Client: What is the target, and where is its site?

Consultant: It is a putative D-alanine-poly(phosphoribitol) ligase subunit 2 from Nitrospirota, possibly just one domain of it. The site is largely helical, with a short strand and an adjoining loop.

Client: The target sequence is: MRTAQETALAKHITEWVKRGRSTNGVDVPDFSEDTDLIAAGILDSRGFIEMMLEVEQQTGNRIDLNDIDPSEFTTIKGLCRCAMSQASPC

The starting nanobody is: QVQLVESGGGLVQAGGSLRLSCAASESILNFLFVGWFRQAPGPEREFVATIIPLIGRTYYRNSVKGRFTISRDNAKNTVYLQMNNMKPEDTAVYYCAASDGGAPRRSGFYKYWGQGTQVTVSS

Folding the sequences together gives this model.
């Protein structure tokens, strides 16, 4: 089940992505923590890696991309869940 | 069109070394993963190693850890596989592949593939 810390993290990362897209002068389509950000064109591969690094920085945990459910791979929810469940210091 | 070109394959004696290169037609920073799969006689391509070019983070098949090293040179758009202490079971066609998403070890998530280079390890 989802913790309050995981929910707060997902909210932070969602706002972080929105700020990054606005700073680049790009119109930001509506998205949620469940949106496949690469498929929706919101992030490219570089942007996805930057988001992953921000999640790692906020949690102090390293994300093992092998452990993410493929149905949630490029979503904020999936990365935040993976970071919280891996609970290993970077 | 994205193109990946492998080189460096060949014949080596058991215990020997080879270095494979994969040159991409565009910046490897455009991909989430660039890595290597191999296919011995049989239907399945087996994961060997992959790297996240932007940050240099690597993933390996367990049976090659400590023997194989994947690396990249982002300025040359090239990924390398250094294969040491080679064994007959490493004999295969080695393919370079690149991915925009999905799991790093699953070939089905890799969109772009090279032509393959034969590696043969004699007993």
């Amino acid at each position: 089940m989802r913790t309050a810390q995981e929910t707060a993290l997902a909210k932070h990362i969602t706002e972080w992505v929105k700020r990054g897209r606005s700073t680049n002068g790009v119109d930001v389509p509506d998205f949620s923590e469940d949106t496949d950000l690469i498929a929706a064109g919101i992030l490219d591969s570089r942007g996805f890696i930057e988001m992953m690094l921000e999640v790692e920085q906020q949690t102090g945990n390293r994300i093992d991309l092998n452990d993410i459910d493929p149905s949630e791979f490029t979503t904020i929810k999936g990365l935040c869940r993976c970071a919280m469940s891996q609970a290993s210091p970077c | 069109q994205v193109q990946l070109v492998e080189s460096g394959g060949g014949l080596v004696q058991a215990g020997g070394s080879l270095r494979l290169s994969c040159a991409a037609s565009e910046s490897i920073l455009n991909f989430l993963f660039v890595g290597w799969f191999r296919q011995a006689p049989g239907p399945e391509r087996e994961f060997v190693a992959t790297i996240i070019p932007l940050i240099g983070r690597t993933y390996y098949r367990n049976s090659v850890k400590g023997r194989f090293t994947i690396s990249r040179d982002n300025a040359k758009n090239t990924v390398y596989l250094q294969m040491n202490n080679m064994k007959p079971e490493d004999t295969a066609v080695y393919y370079c592949a690149a991915s925009d998403g999905g799991a790093p070890r699953r070939s089905g998530f890799y969109k772009y593939w090279g032509q393959g280079t034969q590696v043969t390890v004699s007993s």

How should I read your answers?

Consultant: All structures and binding changes here are computational predictions, not observations. Numbering is sequential along each chain, with no antibody scheme. Mutations are always in the nanobody, and each mutant is built on, and compared with, the best design so far.

Client: What about lysine in place of Leu32 and glutamine in place of Arg57?

Consultant: The mutant underperforms badly in silico, with no reliable pose. Leu32, in CDR1, rests against the target's Phe48, Ile49 and Phe73, an oily patch unlikely to welcome a charge. Arg57, in CDR2, forms a salt bridge with target Glu56 that neutral glutamine cannot reproduce. Either change could be responsible.

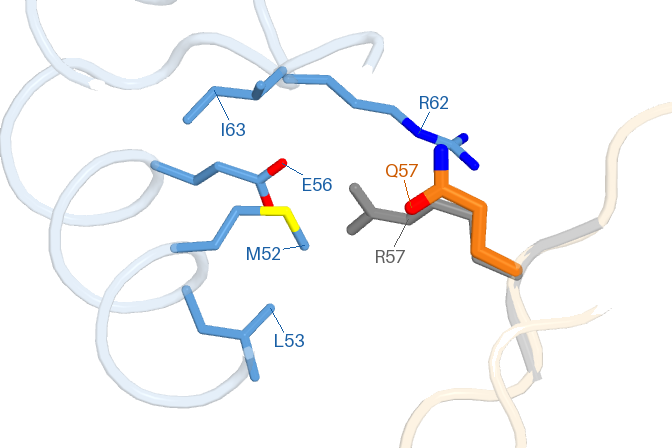
Glutamine in place of Arg57, overlaid on the earlier pose near target Glu56 and Arg62, with the old side chain gray, the new orange and target residues blue. Here and below, any dashes link polar atoms that lie close in one sampled model; the text counts only contacts that most of the models share.

Client: Isoleucine in place of Leu54, with glutamate in place of Asp100?

Consultant: Predicted affinity is essentially unchanged, so neither is kept. Leu54 in CDR2 touches target Arg46 and Ile49, whereas isoleucine retains only Arg46, and neighboring Ile55 loses target Leu53. Either acid at CDR3 position 100 merely grazes target Ile38 and Ser45.

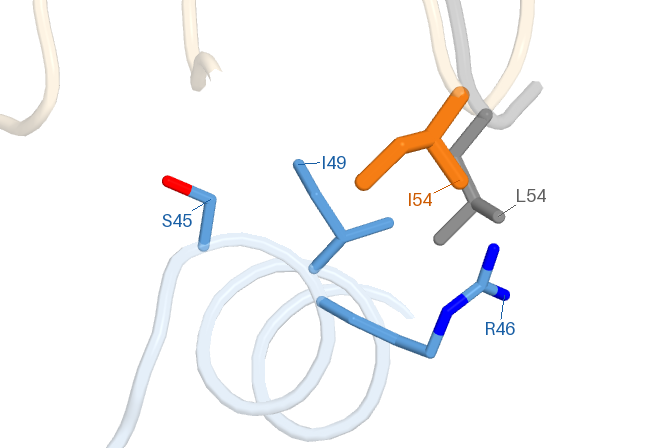
Isoleucine in place of Leu54, beside target Arg46 and Ile49.

Client: Methionine in place of Ile55 and tyrosine in place of Pro104?

Consultant: The modelled interaction gets weaker, and the pose becomes uncertain. Ile55 lies against target Ile49 and Leu53, and Pro104, in CDR3, against target Leu65 and Asn66. A more flexible chain or a bulky ring may fit these spots poorly.

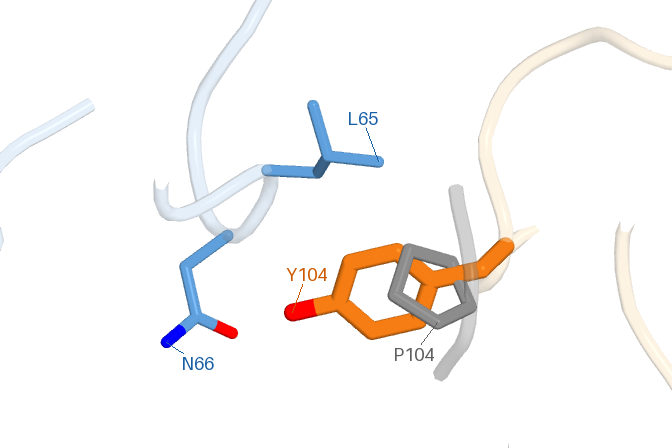
Tyrosine in place of Pro104, near target Leu65 and Asn66.

Client: Serine in place of Arg57, plus glutamate in place of Asp100?

Consultant: This comes out far behind in the prediction, without a trustworthy pose. Glu100 was tolerated earlier, so suspicion falls on serine, which is too short and lacks the charge to pair with target Glu56.

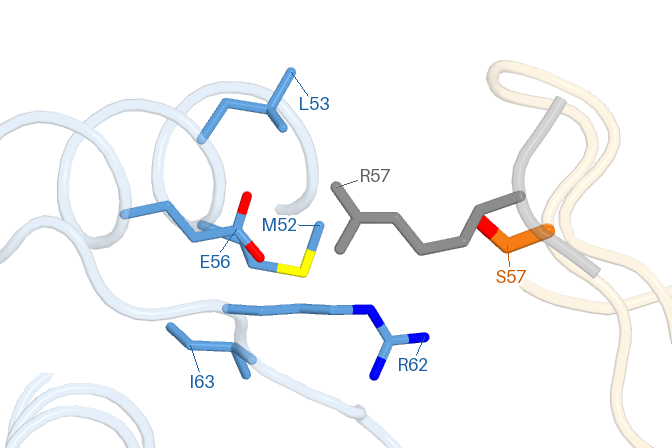
Serine in place of Arg57, near target Glu56 and Arg62.

Client: How about leucine in place of Asp100 and tyrosine in place of Phe109?

Consultant: The prediction hardly moves, and the starting design stays. Leu100 makes a backbone hydrogen bond with target Ser45, while Tyr109 in CDR3 sits on target Pro70 as phenylalanine did. Ile55 loses target Leu53, perhaps offsetting any gain.

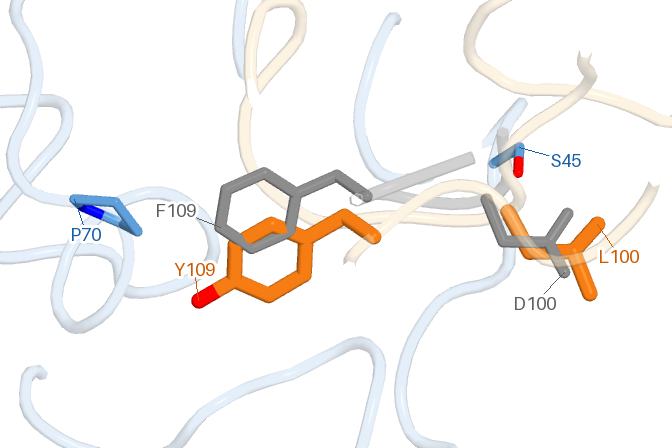
Leucine in place of Asp100 and tyrosine in place of Phe109, with target Ser45 and Pro70.

Client: Histidine in place of Arg57 and tryptophan in place of Asp100?

Consultant: They are predicted to impair binding severely, and no dependable pose emerges. Histidine is shorter than arginine and mostly neutral, a poor partner for target Glu56. Tryptophan's bulk near target Ser45 may add to the trouble.

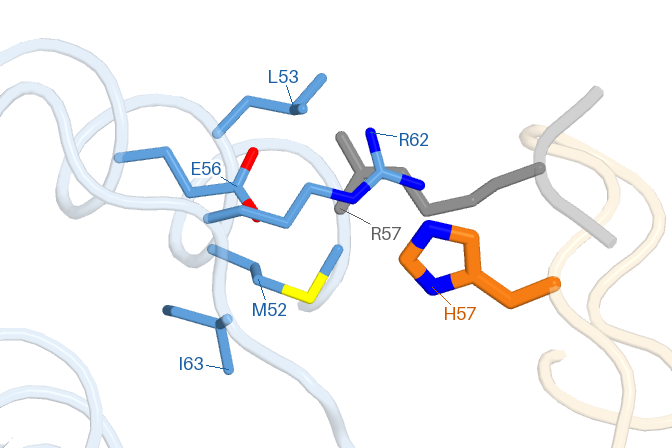
Histidine in place of Arg57, near target Glu56 and Arg62.

Client: Serine in place of Leu29, with proline in place of Gly102?

Consultant: Predicted affinity is higher, making this the best design so far. Gly102 only brushed target Phe73, but proline settles against both Phe73 and Pro70, and may also stiffen CDR3. In CDR1, serine gives up Leu29's faint contact with target Arg46. Proline is the likelier contributor, though both mutations carry forward.

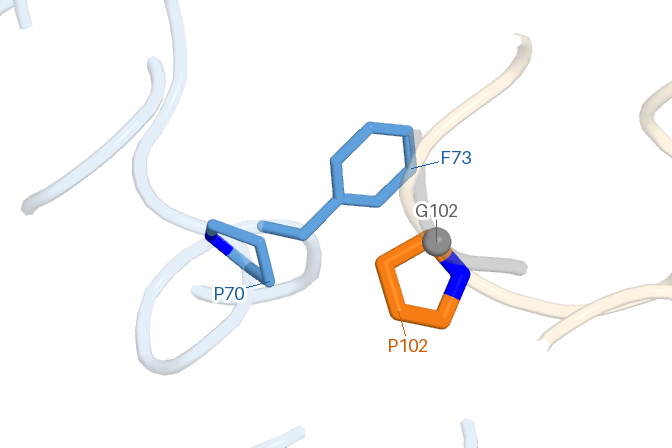
Proline in place of Gly102, beside target Pro70 and Phe73.

Client: Tyrosine in place of Leu32 and valine in place of Ile55?

Consultant: The modelled interaction gets much weaker. Tyr32 keeps target Phe48 and Ile49 but trades Phe73 for Ser45, while the shorter Val55 holds target Leu53 and loses Ile49. Thinner hydrophobic packing, or a hydroxyl in oily surroundings, could explain it.

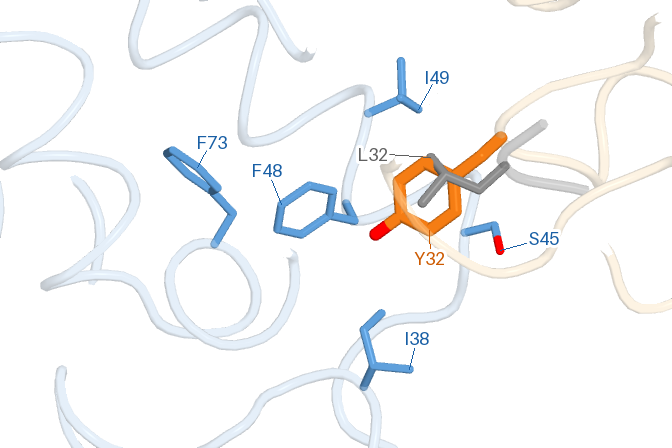
Tyrosine in place of Leu32, among target Ser45, Phe48, Ile49 and Phe73.

Client: Glutamate in place of Arg57, and tyrosine in place of Asp100?

Consultant: The mutant falls far behind in the prediction and cannot be placed with confidence. Arg57 lies near target Arg62, so an acid might seem attractive, but it would face the like charge of target Glu56. The other mutation removes Asp100, which in the best design so far hydrogen-bonds to target Ser45.

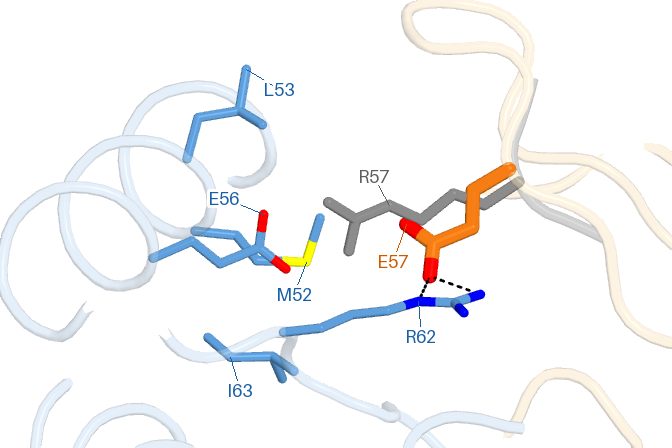
Glutamate in place of Arg57, overlaid on the earlier pose near target Glu56 and Arg62.

Client: What do isoleucine in place of Pro102 and lysine in place of Arg105 do?

Consultant: They are predicted to impair binding. Ile102 actually touches more, adding target Phe48 and Thr74 to Pro70 and Phe73, and Arg57 gains a hydrogen bond to the backbone of target Ile63. However, Lys105 in CDR3 loses arginine's hydrogen bond to target Asn66. That loss, or a looser loop without proline, may outweigh the gains.

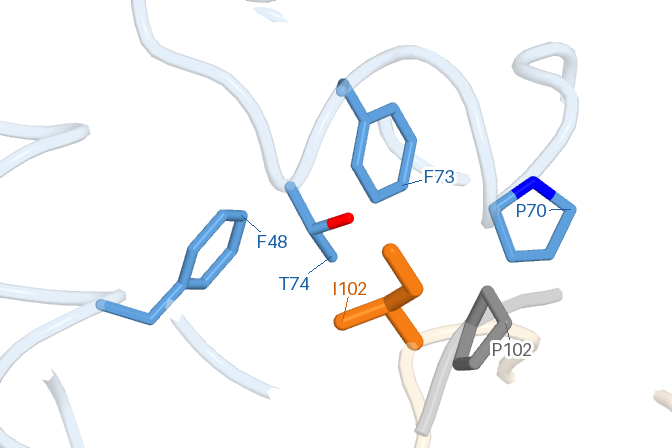
Isoleucine in place of Pro102, among target Phe48, Pro70, Phe73 and Thr74.

Client: Valine in place of Ile55, with glutamine in place of Tyr59?

Consultant: Predicted affinity is lower. Valine again covers only one of isoleucine's partners, this time target Ile49. Gln59 in CDR2 adds target Leu65 to tyrosine's contact with Asn66, while Pro104 loses Leu65 and Ala103 gains target Pro70. Valine may simply be too short, though it is never tested alone.

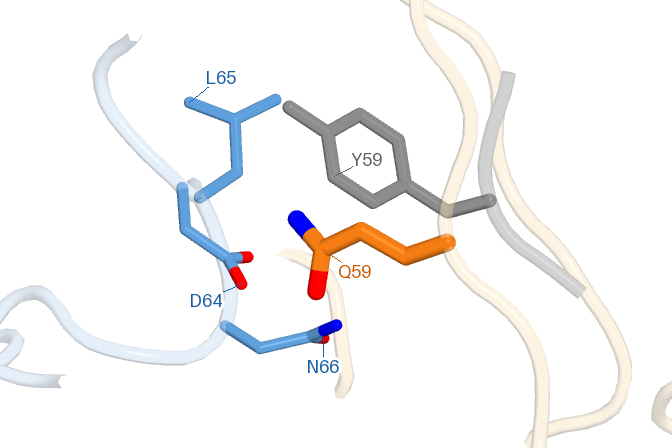
Glutamine in place of Tyr59, beside target Leu65 and Asn66.

Client: Tyrosine in place of Phe33 and leucine in place of Pro104?

Consultant: This pair underperforms heavily in silico, leaving the pose unresolved. Phe33 in CDR1 and Pro104 both press on target Leu65, so adding a hydroxyl to one and enlarging the other may disrupt their shared fit.

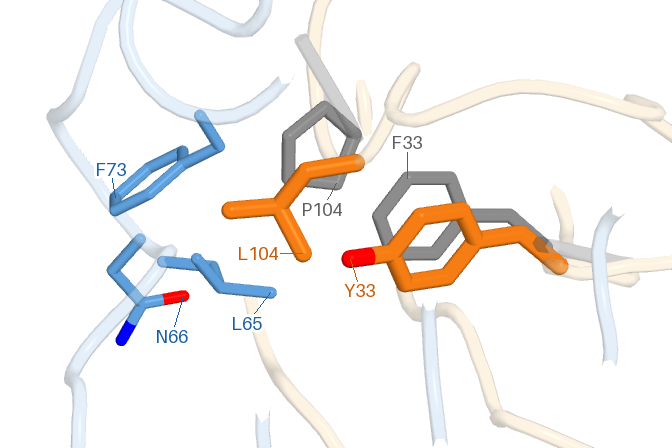
Leucine in place of Pro104 and tyrosine in place of Phe33, around target Leu65.

Client: And tyrosine in place of Phe33 with asparagine in place of Pro104?

Consultant: It comes out behind in the prediction, though by less than the leucine version. Tyr33 still touches target Leu65. Asn104 leaves that residue, hydrogen-bonding to the backbone of target Ile68 and resting on Pro70. Those contacts may not make up for losing proline, but Tyr33 could also be costly.

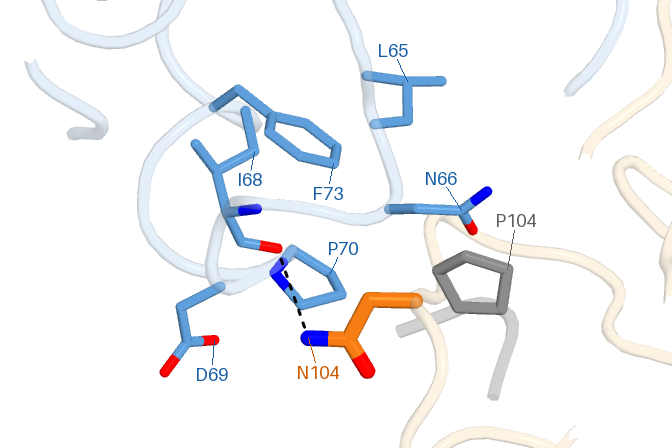
Asparagine in place of Pro104, near target Leu65, Ile68 and Pro70.

Client: Phenylalanine in place of Leu32, and tyrosine in place of Phe109?

Consultant: The mutant outperforms the best design so far in silico, and both mutations are kept. Phe32 retains target Phe48 and Ile49, exchanging Phe73 for Ser45 and Leu65. Tyr109 rests firmly on target Pro70, which Phe109 only skims in the preceding design. Better nonpolar packing at either position could account for it.

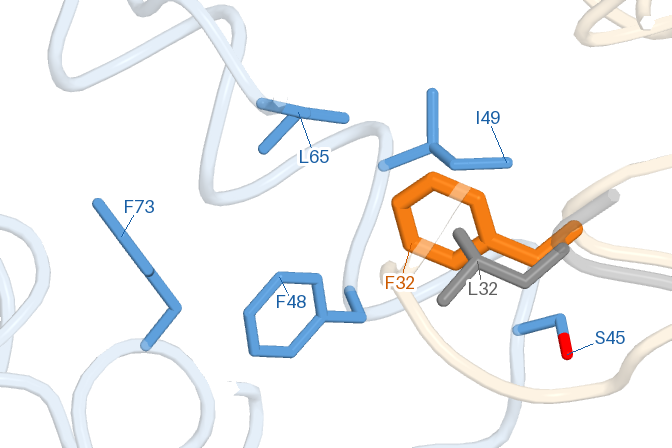
Phenylalanine in place of Leu32, among target Ser45, Phe48, Ile49 and Leu65.

Client: Lysine in place of Asn30, with aspartate in place of Pro102?

Consultant: Predicted affinity is much lower, with no convincing pose. Pro102 now sits against target Phe73 and Thr74, where burying an acid is probably costly. Asn30 in CDR1 lightly touches target Ser45 and Arg46, and that arginine might repel lysine.

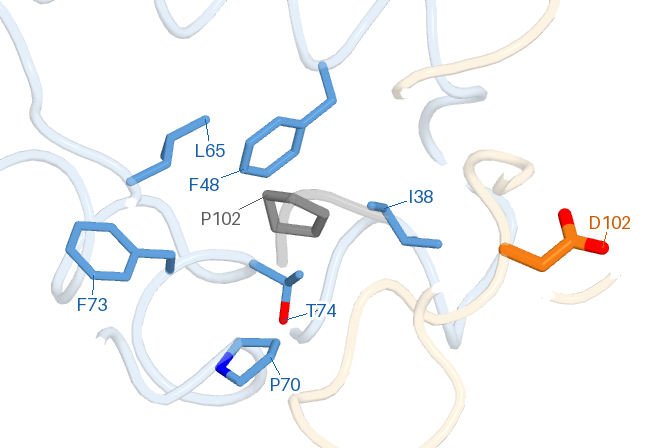
Aspartate in place of Pro102, overlaid on the earlier pose near target Phe73 and Thr74.

Client: Tyrosine in place of Phe31 and phenylalanine in place of Ile52?

Consultant: The modelled interaction weakens sharply, and the pose is unreliable. Ile52 in CDR2 nestles against target Ile49, where a ring may not fit. Phe31 in CDR1 has only marginal contact with target Ser45 and Ile49, but its mutation cannot be ruled out.

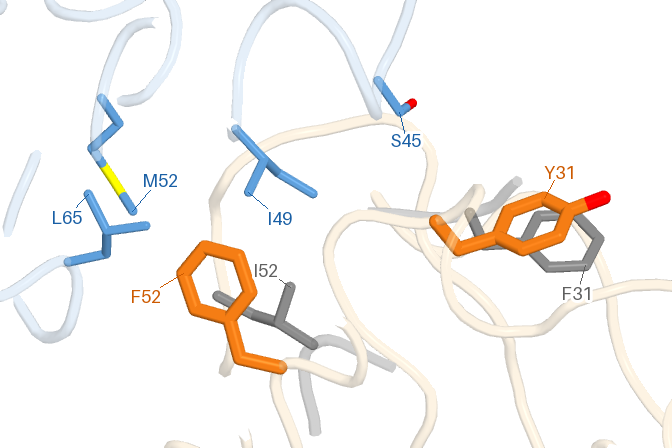
Phenylalanine in place of Ile52 and tyrosine in place of Phe31, near target Ser45 and Ile49.

Client: Valine in place of Leu54, plus glutamine in place of Arg106?

Consultant: The two designs come out level in the prediction, so neither mutation stays. Val54 keeps target Ile49 and drops Arg46, while Gln106 in CDR3 loses arginine's slight contacts with target Ile68 and Pro70. Position 54 again seems forgiving.

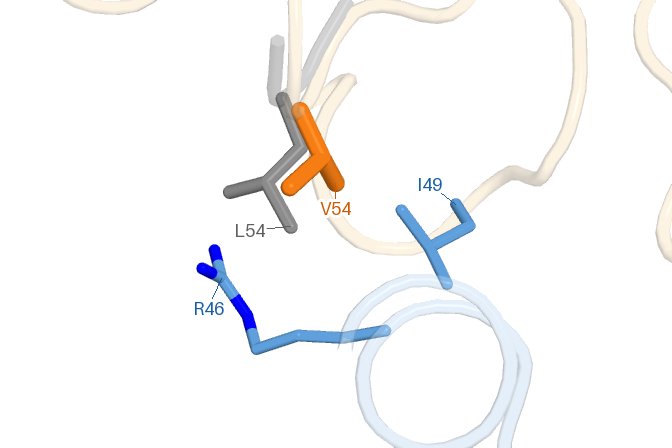
Valine in place of Leu54, beside target Arg46 and Ile49.

Client: Leucine in place of Phe32, with valine in place of Gly101?

Consultant: These are predicted to improve binding, and both are kept. The restored Leu32 holds target Phe48 and Ile49, gives up Leu65 and makes a backbone hydrogen bond with Ser45. Asp100 now bonds to Ser45 through its side chain instead of a backbone link. Ala103 gains target Asp67 and Pro104 gains Asn66, while Tyr59 and Arg105 lose their respective packing and hydrogen bond there. Neither glycine nor valine at 101 touches the target steadily, so any effect is presumably indirect, perhaps through the shape of CDR3.

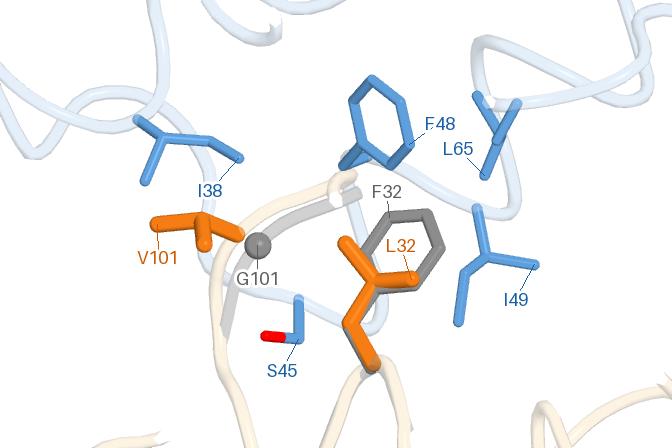
Leucine in place of Phe32 and valine in place of Gly101, with target Ser45, Phe48 and Ile49.

Client: Which design is best overall?

Consultant: That last mutant, whose predicted affinity is far higher than the starting design's and whose modelled interface is confident. It differs from the start by Ser29, Val101, Pro102 and Tyr109.

Its sequence is: QVQLVESGGGLVQAGGSLRLSCAASESISNFLFVGWFRQAPGPEREFVATIIPLIGRTYYRNSVKGRFTISRDNAKNTVYLQMNNMKPEDTAVYYCAASDVPAPRRSGYYKYWGQGTQVTVSS

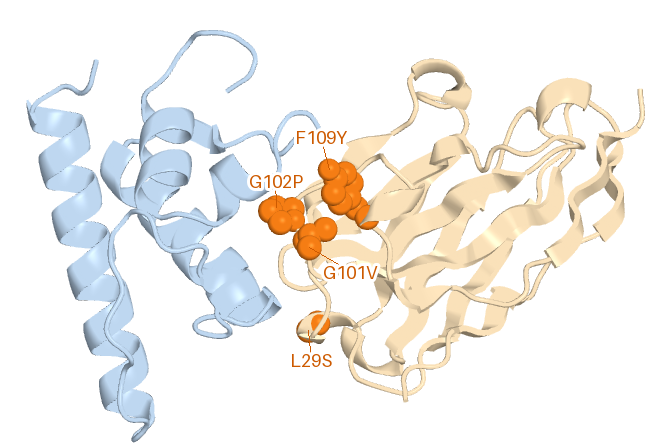
The final complex, with the target pale blue, the nanobody pale orange and side chains that differ from the start as orange spheres.

Client: So what does this target want from a binder?

Consultant: The predictions favor nonpolar cover for the target's Phe48, Ile49, Leu53, Leu65, Pro70 and Phe73. That means leucine or phenylalanine at nanobody position 32, phenylalanine at 33, isoleucine at 52 and 55, proline at 102 and 104, and an aromatic ring at 109. Position 54 accepts several branched aliphatic side chains.

Around that core, they favor Arg57 paired with target Glu56, since every mutant replacing it fares far worse in the model. Hydrogen bonds complete the final interface: Asp100 to target Ser45, Tyr59 to the backbone of target Leu65, and backbone-mediated bonds from Arg105 and Arg106 to target Asp67.

They argue against charges at 32 or 102, a ring at 52, shortening Ile55 and replacing Pro104. Because the mutations come in pairs, each of these single-position preferences remains an inference.